# Fitting a minibinder to the competence protein ComK

An exposed β-sheet poses a mixed chemical problem: a binder must cover nonpolar side chains while giving partners to any backbone groups it shields from water. At this site on competence protein ComK from *Aliicoccus persicus*, the strands also carry positive charge and lie beside loops and a histidine-rich helix. Our starting point is a helical minibinder of 87 residues.

Target sequence: MTKAALNHNVLYIEPISHPEFLCHVVFAKGRTLPMKTAAEHHIDHVLIECFGASIASRKLNVKRAHNIKRLVPIIIDDTHDFVMFPLHSCKYNNAIWLNLRHVMKFIPTESGTMITFRTGDTMHTHIDTRVCENQYRRALEVLDYFKKFKHLNISYTIE

Starting binder: SKAEKVIKAVIIYAKMAGKQGKEAKDFIKKAEEMLEKKASLKSFGKYLKNSIPDLAKGYDVSEEEFVGDLAFYLSYNYKISLEKLLQ

In silico complex, binder last:
Amino acid sequence: MTKAALNHNVLYIEPISHPEFLCHVVFAKGRTLPMKTAAEHHIDHVLIECFGASIASRKLNVKRAHNIKRLVPIIIDDTHDFVMFPLHSCKYNNAIWLNLRHVMKFIPTESGTMITFRTGDTMHTHIDTRVCENQYRRALEVLDYFKKFKHLNISYTIE
Amino acid sequence: SKAEKVIKAVIIYAKMAGKQGKEAKDFIKKAEEMLEKKASLKSFGKYLKNSIPDLAKGYDVSEEEFVGDLAFYLSYNYKISLEKLLQ
């Protein structure tokens, strides 16, 4: 059962206030999965099981290449544009994580931001639109750099 | 009991996984009845397997997507193998 993992069809992972669950994983058409473990656990798990990597190793690569110290976008699978990025850092596992693959645009609202997805789905967050846009831009830059330079980074020494 | 734990976990999924249409509500009602009557794990597994087409239709997803989502939920939250439950 170790093969049942987070996949690139996820739209976002949002923390929830619930006695048993820490977050829900959201897919298109309103499908959600309540989860007892935090978003970073699921991201780390799919990296370990499917890509021979870890959240720690992906963060390190991003920090070195882009001088990003916080709110680090995490590349899971560049071939599917599967990049999870957080909108803010907050104690007690409060970050919303978006999948770059599906994000279309950010629309300011009275109380924050409406996020639209290429699937036609939307979500609302209290996070300021400029913050959302900055994090999205950082995720795009990280993915673009990774795609352009992965062949120049000779990773042949193992395997 | 193991059966009781599994039935409860699946009921929670059906209640929380999306908008509860008729198919989900019908499934939940029967599953709660089976829980109250202490149905066996084998009996519930057969019922769940037979319910997958209706549940997938109710959530407007393919059967493959429904099974994958449920397997992920059960494995991570409860260390329950959906594959073994449906065999």
């Amino acid at each position: 059962m170790t093969k049942a993992a987070l996949n690139h069809n996820v739209l976002y992972i949002e923390p929830i206030s619930h006695p048993e669950f820490l977050c829900h994983v959201v897919f298109a058409k309103g499908r959600t999965l309540p989860m007892k473990t935090a978003a970073e656990h699921h991201i780390d798990h799919v990296l370990i099981e499917c890509f021979g990597a870890s959240i720690a190793s992906r963060k390190l690569n991003v920090k070195r290449a882009h001088n990003i110290k916080r709110l680090v976008p995490i590349i899971i699978d560049d071939t599917h544009d599967f990049v999870m990025f957080p909108l803010h850092s907050c104690k007690y596992n409060n970050a919303i994580w978006l999948n770059l693959r599906h994000v279309m645009k950010f629309i300011p609202t009275e109380s924050g931001t409406m996020i639209t997805f290429r699937t036609g789905d939307t979500m609302h967050t209290h996070i300021d639109t400029r913050v959302c846009e900055n994090q999205y831009r950082r995720a795009l830059e990280v993915l673009d750099y990774f795609k352009k330079f992965k062949h120049l980074n000779i990773s042949y020494t193992i395997e | 009991s193991k059966a009781e734990k599994v039935i409860k976990a699946v009921i929670i999924y059906a209640k929380m996984a999306g908008k509860q249409g008729k198919e989900a509500k019908d499934f939940i009602k029967k599953a709660e009845e089976m829980l109250e009557k202490k149905a066996s794990l084998k009996s519930f597994g057969k019922y769940l397997k037979n319910s997958i087409p209706d549940l997938a239709k109710g959530y407007d997803v393919s059967e493959e997507e429904f099974v994958g989502d449920l397997a992920f939920y059960l494995s991570y939250n409860y260390k329950i193998s959906l594959e073994k439950l449906l065999q």

All structures and binding outcomes here are computed predictions, not measurements.

Initially, the binder's first helix lies against target F21 and T32 to P34. Its fourth helix spans target L33 to K36, the loop at A4 to L6, and histidines H41, H42 and H45. Each round changes the working design, meaning the best binder so far.

## Round 1: Y73→L

With Y73→L, the binder is predicted to be much looser than the starting design. Binder Y73, in the fourth helix, rests on target P34, whereas the leucine variant cannot be placed reliably. Aromatic rings stack well on proline, so losing the ring is a plausible cause. The change is discarded.

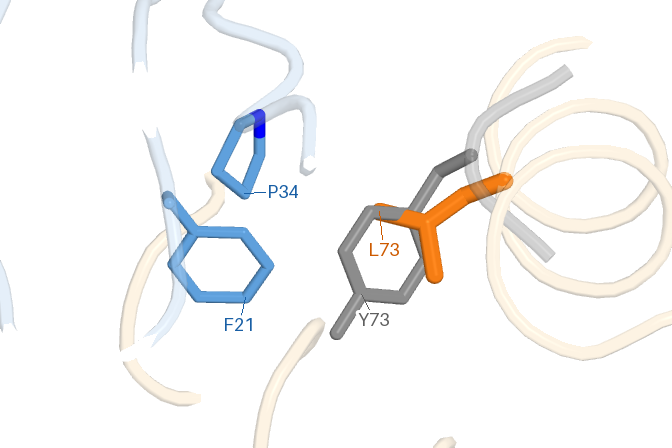
Y73→L near target F21 and P34, with the old side chain gray, the new one orange and target residues blue. Each close-up shows one of several predicted models, with close polar atoms joined by dashes; only those that persist from model to model count as bonds in the text.

## Round 2: Y13→W/F72→W/S81→I

Per the model, Y13→W/F72→W/S81→I probably impairs recognition severely. Beforehand, binder Y13 meets target L33, binder F72 nestles among target A4, A5, L6, L33 and M35, and binder S81 has no lasting contact. No dependable complex emerges afterward. Tryptophan may be too bulky, but the changes cannot be judged separately, and none is kept.

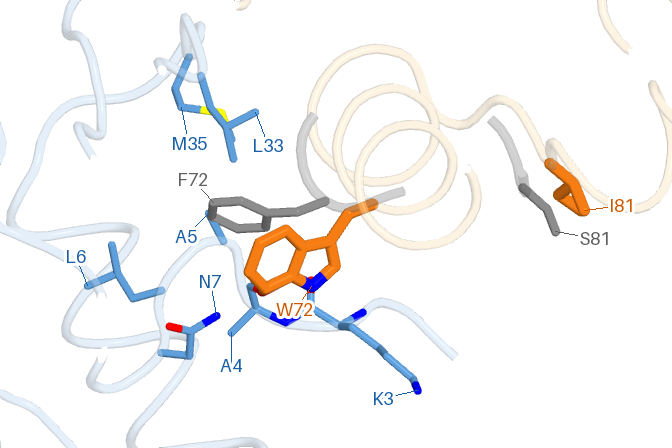
F72→W and S81→I, shown with target K3 to N7, L33 and M35.

## Round 3: Y13→F/D69→M/Y73→R

In the Y13→F/D69→M/Y73→R variant, predicted binding is far weaker than in the working design. Methionine cannot reproduce the salt bridge from binder D69 to target R31, arginine replaces the ring on target P34, and the ring on target L33 loses its hydroxyl. With the bound arrangement uncertain, blame cannot be assigned. The starting design stands.

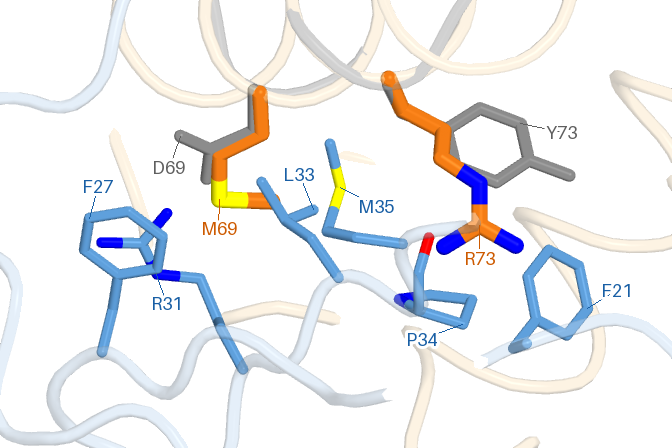
Y73→R and D69→M, laid onto the earlier design's pose near target F27, R31, L33 and P34.

## Round 4: N77→I

Introduced into the working design, N77→I produces a loss in predicted binding. Binder N77, in the fourth helix, hydrogen-bonds to the backbone of target P34 and K36. Isoleucine's side chain cannot do so, which may explain why the variant finds no convincing fit. Asparagine stays.

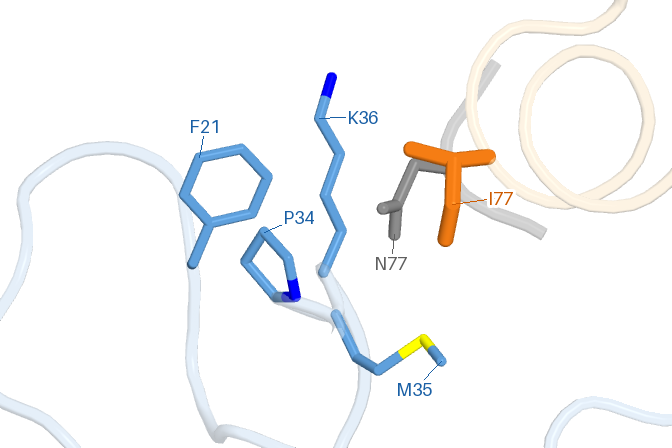
N77→I beside target P34, M35 and K36.

## Round 5: Y13→F/E83→D

Y13→F/E83→D gives a binder expected to be tighter than the working design. Binder residue 13 still lies against target L33, and residue 83, in the fifth helix, still only grazes target M1. Elsewhere, binder E65 gains a salt bridge to target R31, and binder V67 and F72 reach target T2 and H42, respectively. Binder M16 and A17 lose their backbone hydrogen bonds to target T32. Both changes are carried forward, although this round cannot separate their effects.

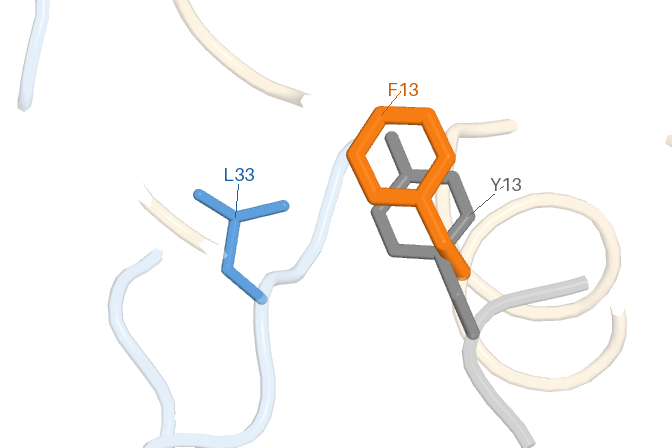
Y13→F beside target L33.

## Round 6: F13→Y

The model indicates that F13→Y probably impairs recognition greatly. Either ring contacts target L33. With tyrosine, the backbone bonds to target T32 return, but binder V67 leaves target T2 and binder F72 leaves target L6. Because binder D83 remains, this reversal isolates the hydroxyl, which may be poorly accommodated beside a nonpolar leucine. Phenylalanine is retained.

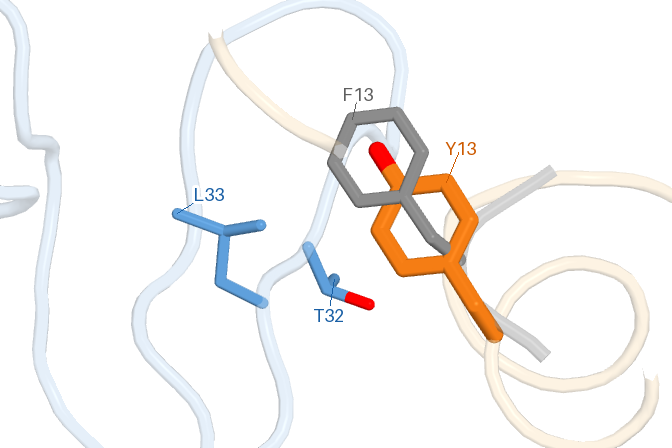
F13→Y near target T32 and L33.

## Round 7: Y73→L

In this Y73→L variant, now built on the updated working design, computed binding is far weaker. Leucine does reach target P34, as tyrosine did. Contact alone therefore seems insufficient, and a flat ring probably suits the proline better than a branched chain. Tyrosine remains.

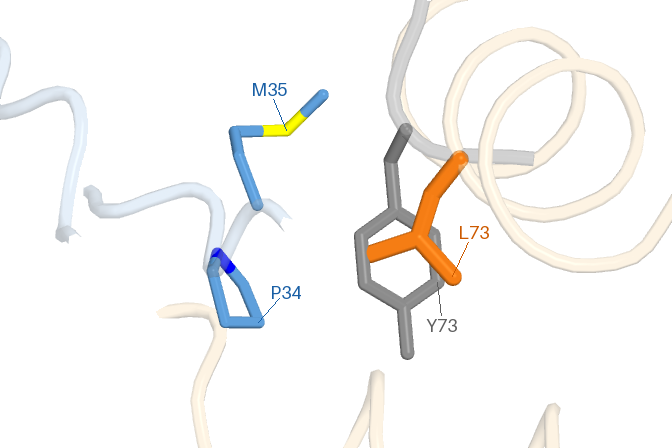
Y73→L beside target P34 and M35.

## Round 8: G18→V/S75→F/N77→Q

Together, G18→V/S75→F/N77→Q produce a large loss in predicted binding. Binder G18, in a loop, only brushes target G30 and R31, as binder S75 does target A4. The variant has no well-defined placement. Added bulk could crowd these margins, or glutamine's longer reach could misalign the amide with the target backbone. All are dropped.

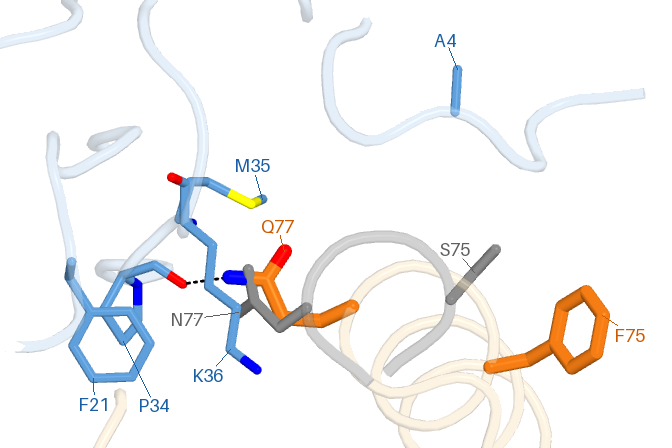
N77→Q and S75→F, shown with target A4 and P34 to K36.

## Round 9: F72→Y

F72→Y is predicted to make the binder tighter than the working design. The ring keeps its contacts with target A4, A5, L6, L33, M35 and H42, and adds a hydrogen bond to that histidine. The likely lesson is that a hydroxyl pays when a polar partner is within reach. Y72 joins the working design.

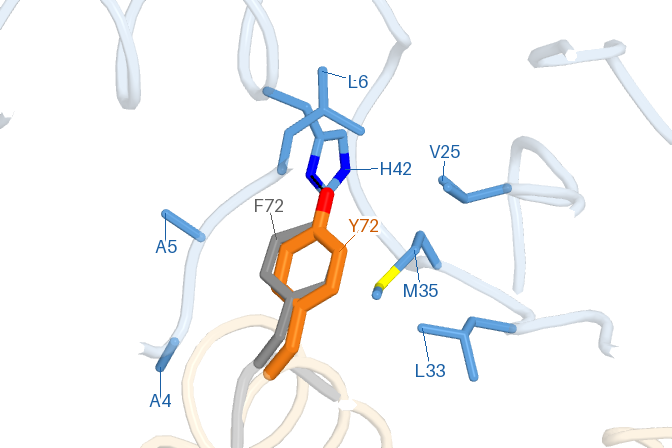
F72→Y among target A4 to L6, L33, M35 and H42.

## Round 10: Y73→S

Per the model, Y73→S probably causes a steep decline in recognition. Serine loses the packing against target P34 and only skims target M35. As with leucine, the result suggests that this position needs a broad ring. The change is rejected.

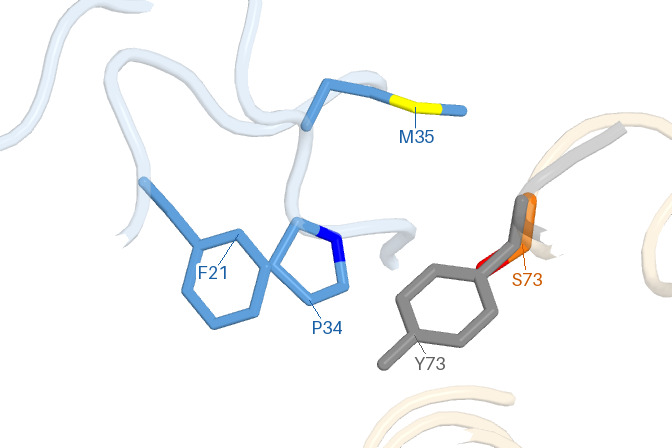
Y73→S near target F21, P34 and M35.

## Round 11: D60→I/N77→Q

In the D60→I/N77→Q variant, modelled binding is much weaker than in the working design. Isoleucine removes the charge that pairs binder loop residue D60 with target K29, while glutamine lengthens the amide facing the target backbone. No trustworthy complex results, and either change could be responsible. Neither is kept.

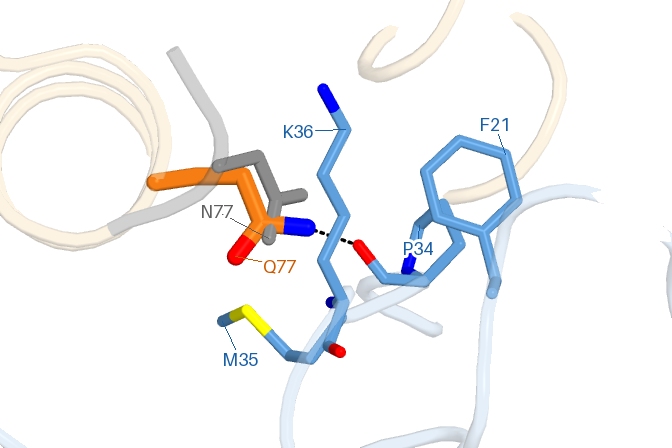
N77→Q beside target P34, M35 and K36.

## Round 12: V67→A/A71→Y/Y78→N

Introduced into the working design, V67→A/A71→Y/Y78→N produces a large predicted loss in binding. Binder Y71 gains packing against target K3 and A4, but residue 67 loses its faint touch on target T2, and residue 78 largely withdraws from target K36. Tyrosine can cover lysine's hydrocarbon stem, so that withdrawal may matter. The set is discarded.

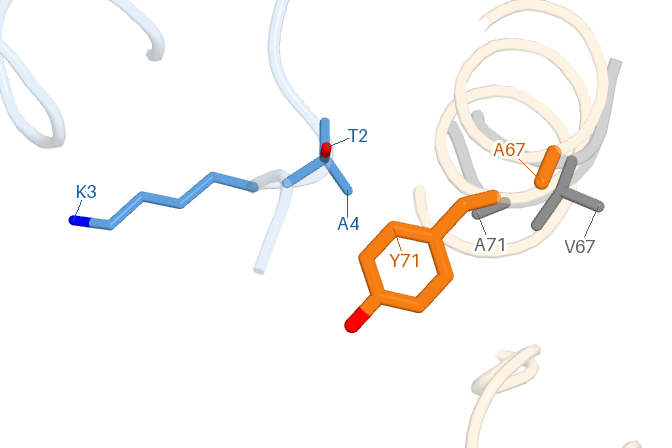
A71→Y and V67→A near target T2, K3 and A4.

## Round 13: I12→S/Y78→V

With I12→S/Y78→V, the binder is expected to be looser than the working design. Binder I12 covers target F21 and binder Y78 lies along target K36, and neither smaller replacement holds a contact. Lost packing is the probable cause, though each position's share is unknown. Both original residues stay.

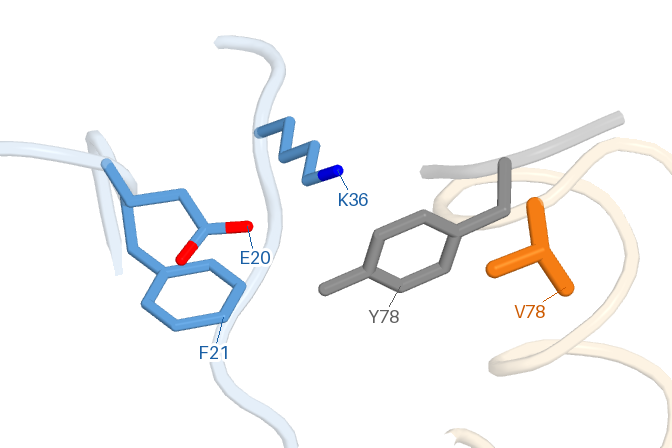
Y78→V near target E20, F21 and K36.

## Round 14: D69→L

According to the model, D69→L probably enhances recognition. Binder residue 69 gives up its salt bridge to target R31 and its contact with target L33, settling against target F27 instead. Covering an aromatic ring may be worth more here than an ion pair that competes with water. Leucine is adopted. Methionine, also nonpolar, came with other changes in round 3, so its own effect remains unknown.

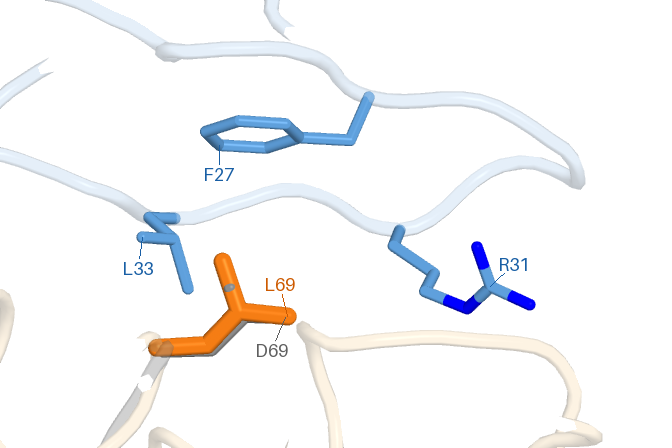
D69→L among target F27, R31 and L33.

## Round 15: F13→Y/A71→S/Y72→F

In the F13→Y/A71→S/Y72→F variant, predicted binding is far weaker than in the working design. Binder residue 13 now scarcely reaches target L33, residue 71 loses its light touch on target A4, and residue 72 no longer bonds to target H42. The aromatic changes oppose the preferences seen in rounds 6 and 9, so both may contribute. Nothing is carried forward.

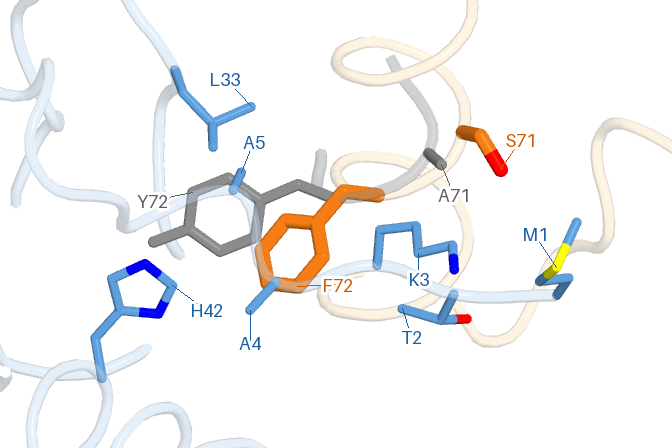
Y72→F and A71→S, shown with target M1 to A5, L33 and H42.

## Round 16: V61→I/A71→E/Y76→F

Added to the working design, V61→I/A71→E/Y76→F produces a gain in computed binding. Binder I61 maintains the loop's contact with target R31. Binder E71 lies against target K3 and A4, where negative charge may suit the lysine, although no salt bridge appears. Binder F76 gives up a hydrogen bond to target H45 but still covers the histidines and now meets target M35. All are kept, with no individual credit possible.

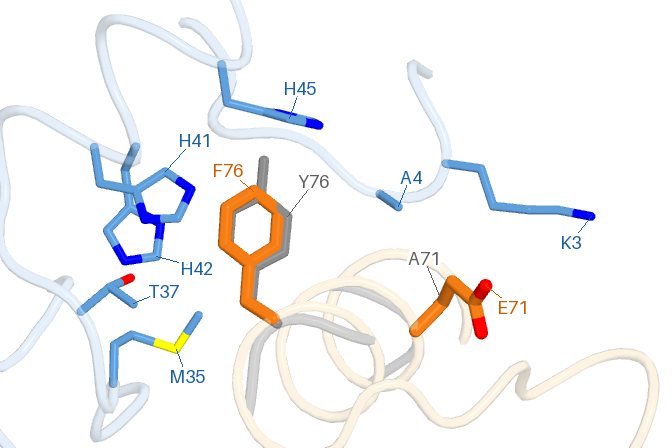
Y76→F and A71→E, shown with target K3, A4, M35, H41, H42 and H45.

## Round 17: Y72→F

Per the model, Y72→F probably impairs recognition. Most of the ring's packing survives, but the hydrogen bond to target H42 and the contact with target A4 disappear. This single reversal supports the inference that the hydroxyl is useful here. Tyrosine stays.

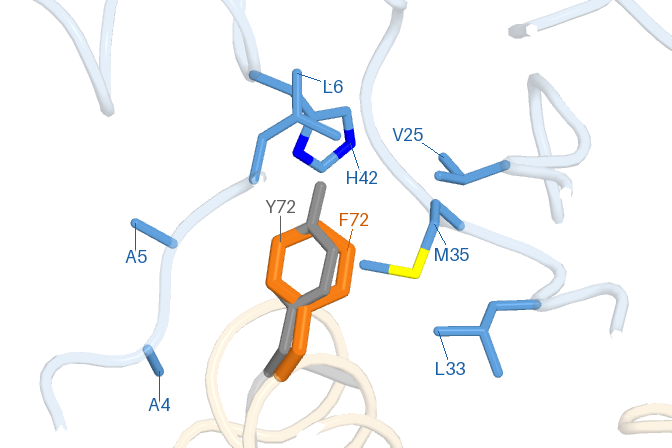
Y72→F among target A4 to L6, L33, M35 and H42.

## The final design and what ComK favors

The best design overall comes from round 16 and is predicted to bind far better than the start. It carries Y13→F/V61→I/D69→L/A71→E/F72→Y/Y76→F/E83→D.

Final binder: SKAEKVIKAVIIFAKMAGKQGKEAKDFIKKAEEMLEKKASLKSFGKYLKNSIPDLAKGYDISEEEFVGLLEYYLSFNYKISLDKLLQ

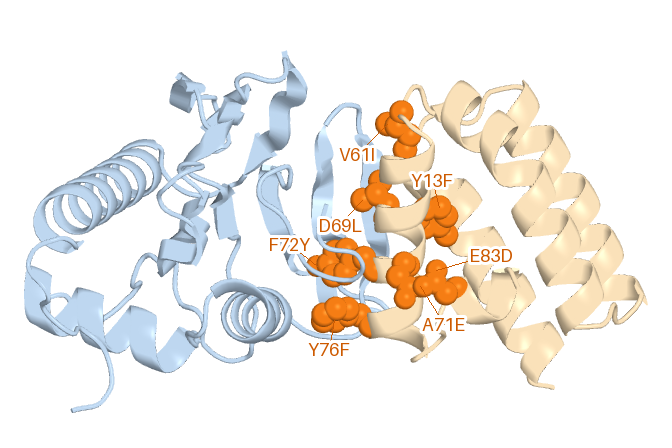
The final complex, with the target pale blue, the binder pale orange and side chains that differ from the start as orange spheres.

The predictions favor a largely aromatic binding face with precisely placed polar groups. On the binder's fourth helix, single changes support leucine at 69 against target F27, tyrosine at 72 bonding to target H42, tyrosine at 73 over target P34, and asparagine at 77 for the target backbone. On the first helix, they support phenylalanine at 13 beside target L33.

Evidence from combined changes is less certain. It favors keeping binder I12 against target F21, binder D60 paired with target K29, and binder Y78 along target K36, with binder I61, E71 and F76 adopted as a group.

The predictions discourage a hydroxyl at binder position 13, its removal at 72, loss of the ring at 73, and replacement of the short amide at 77. In general, they favor nonpolar side chains over this target's nonpolar patches, and polar groups where a partner is within reach.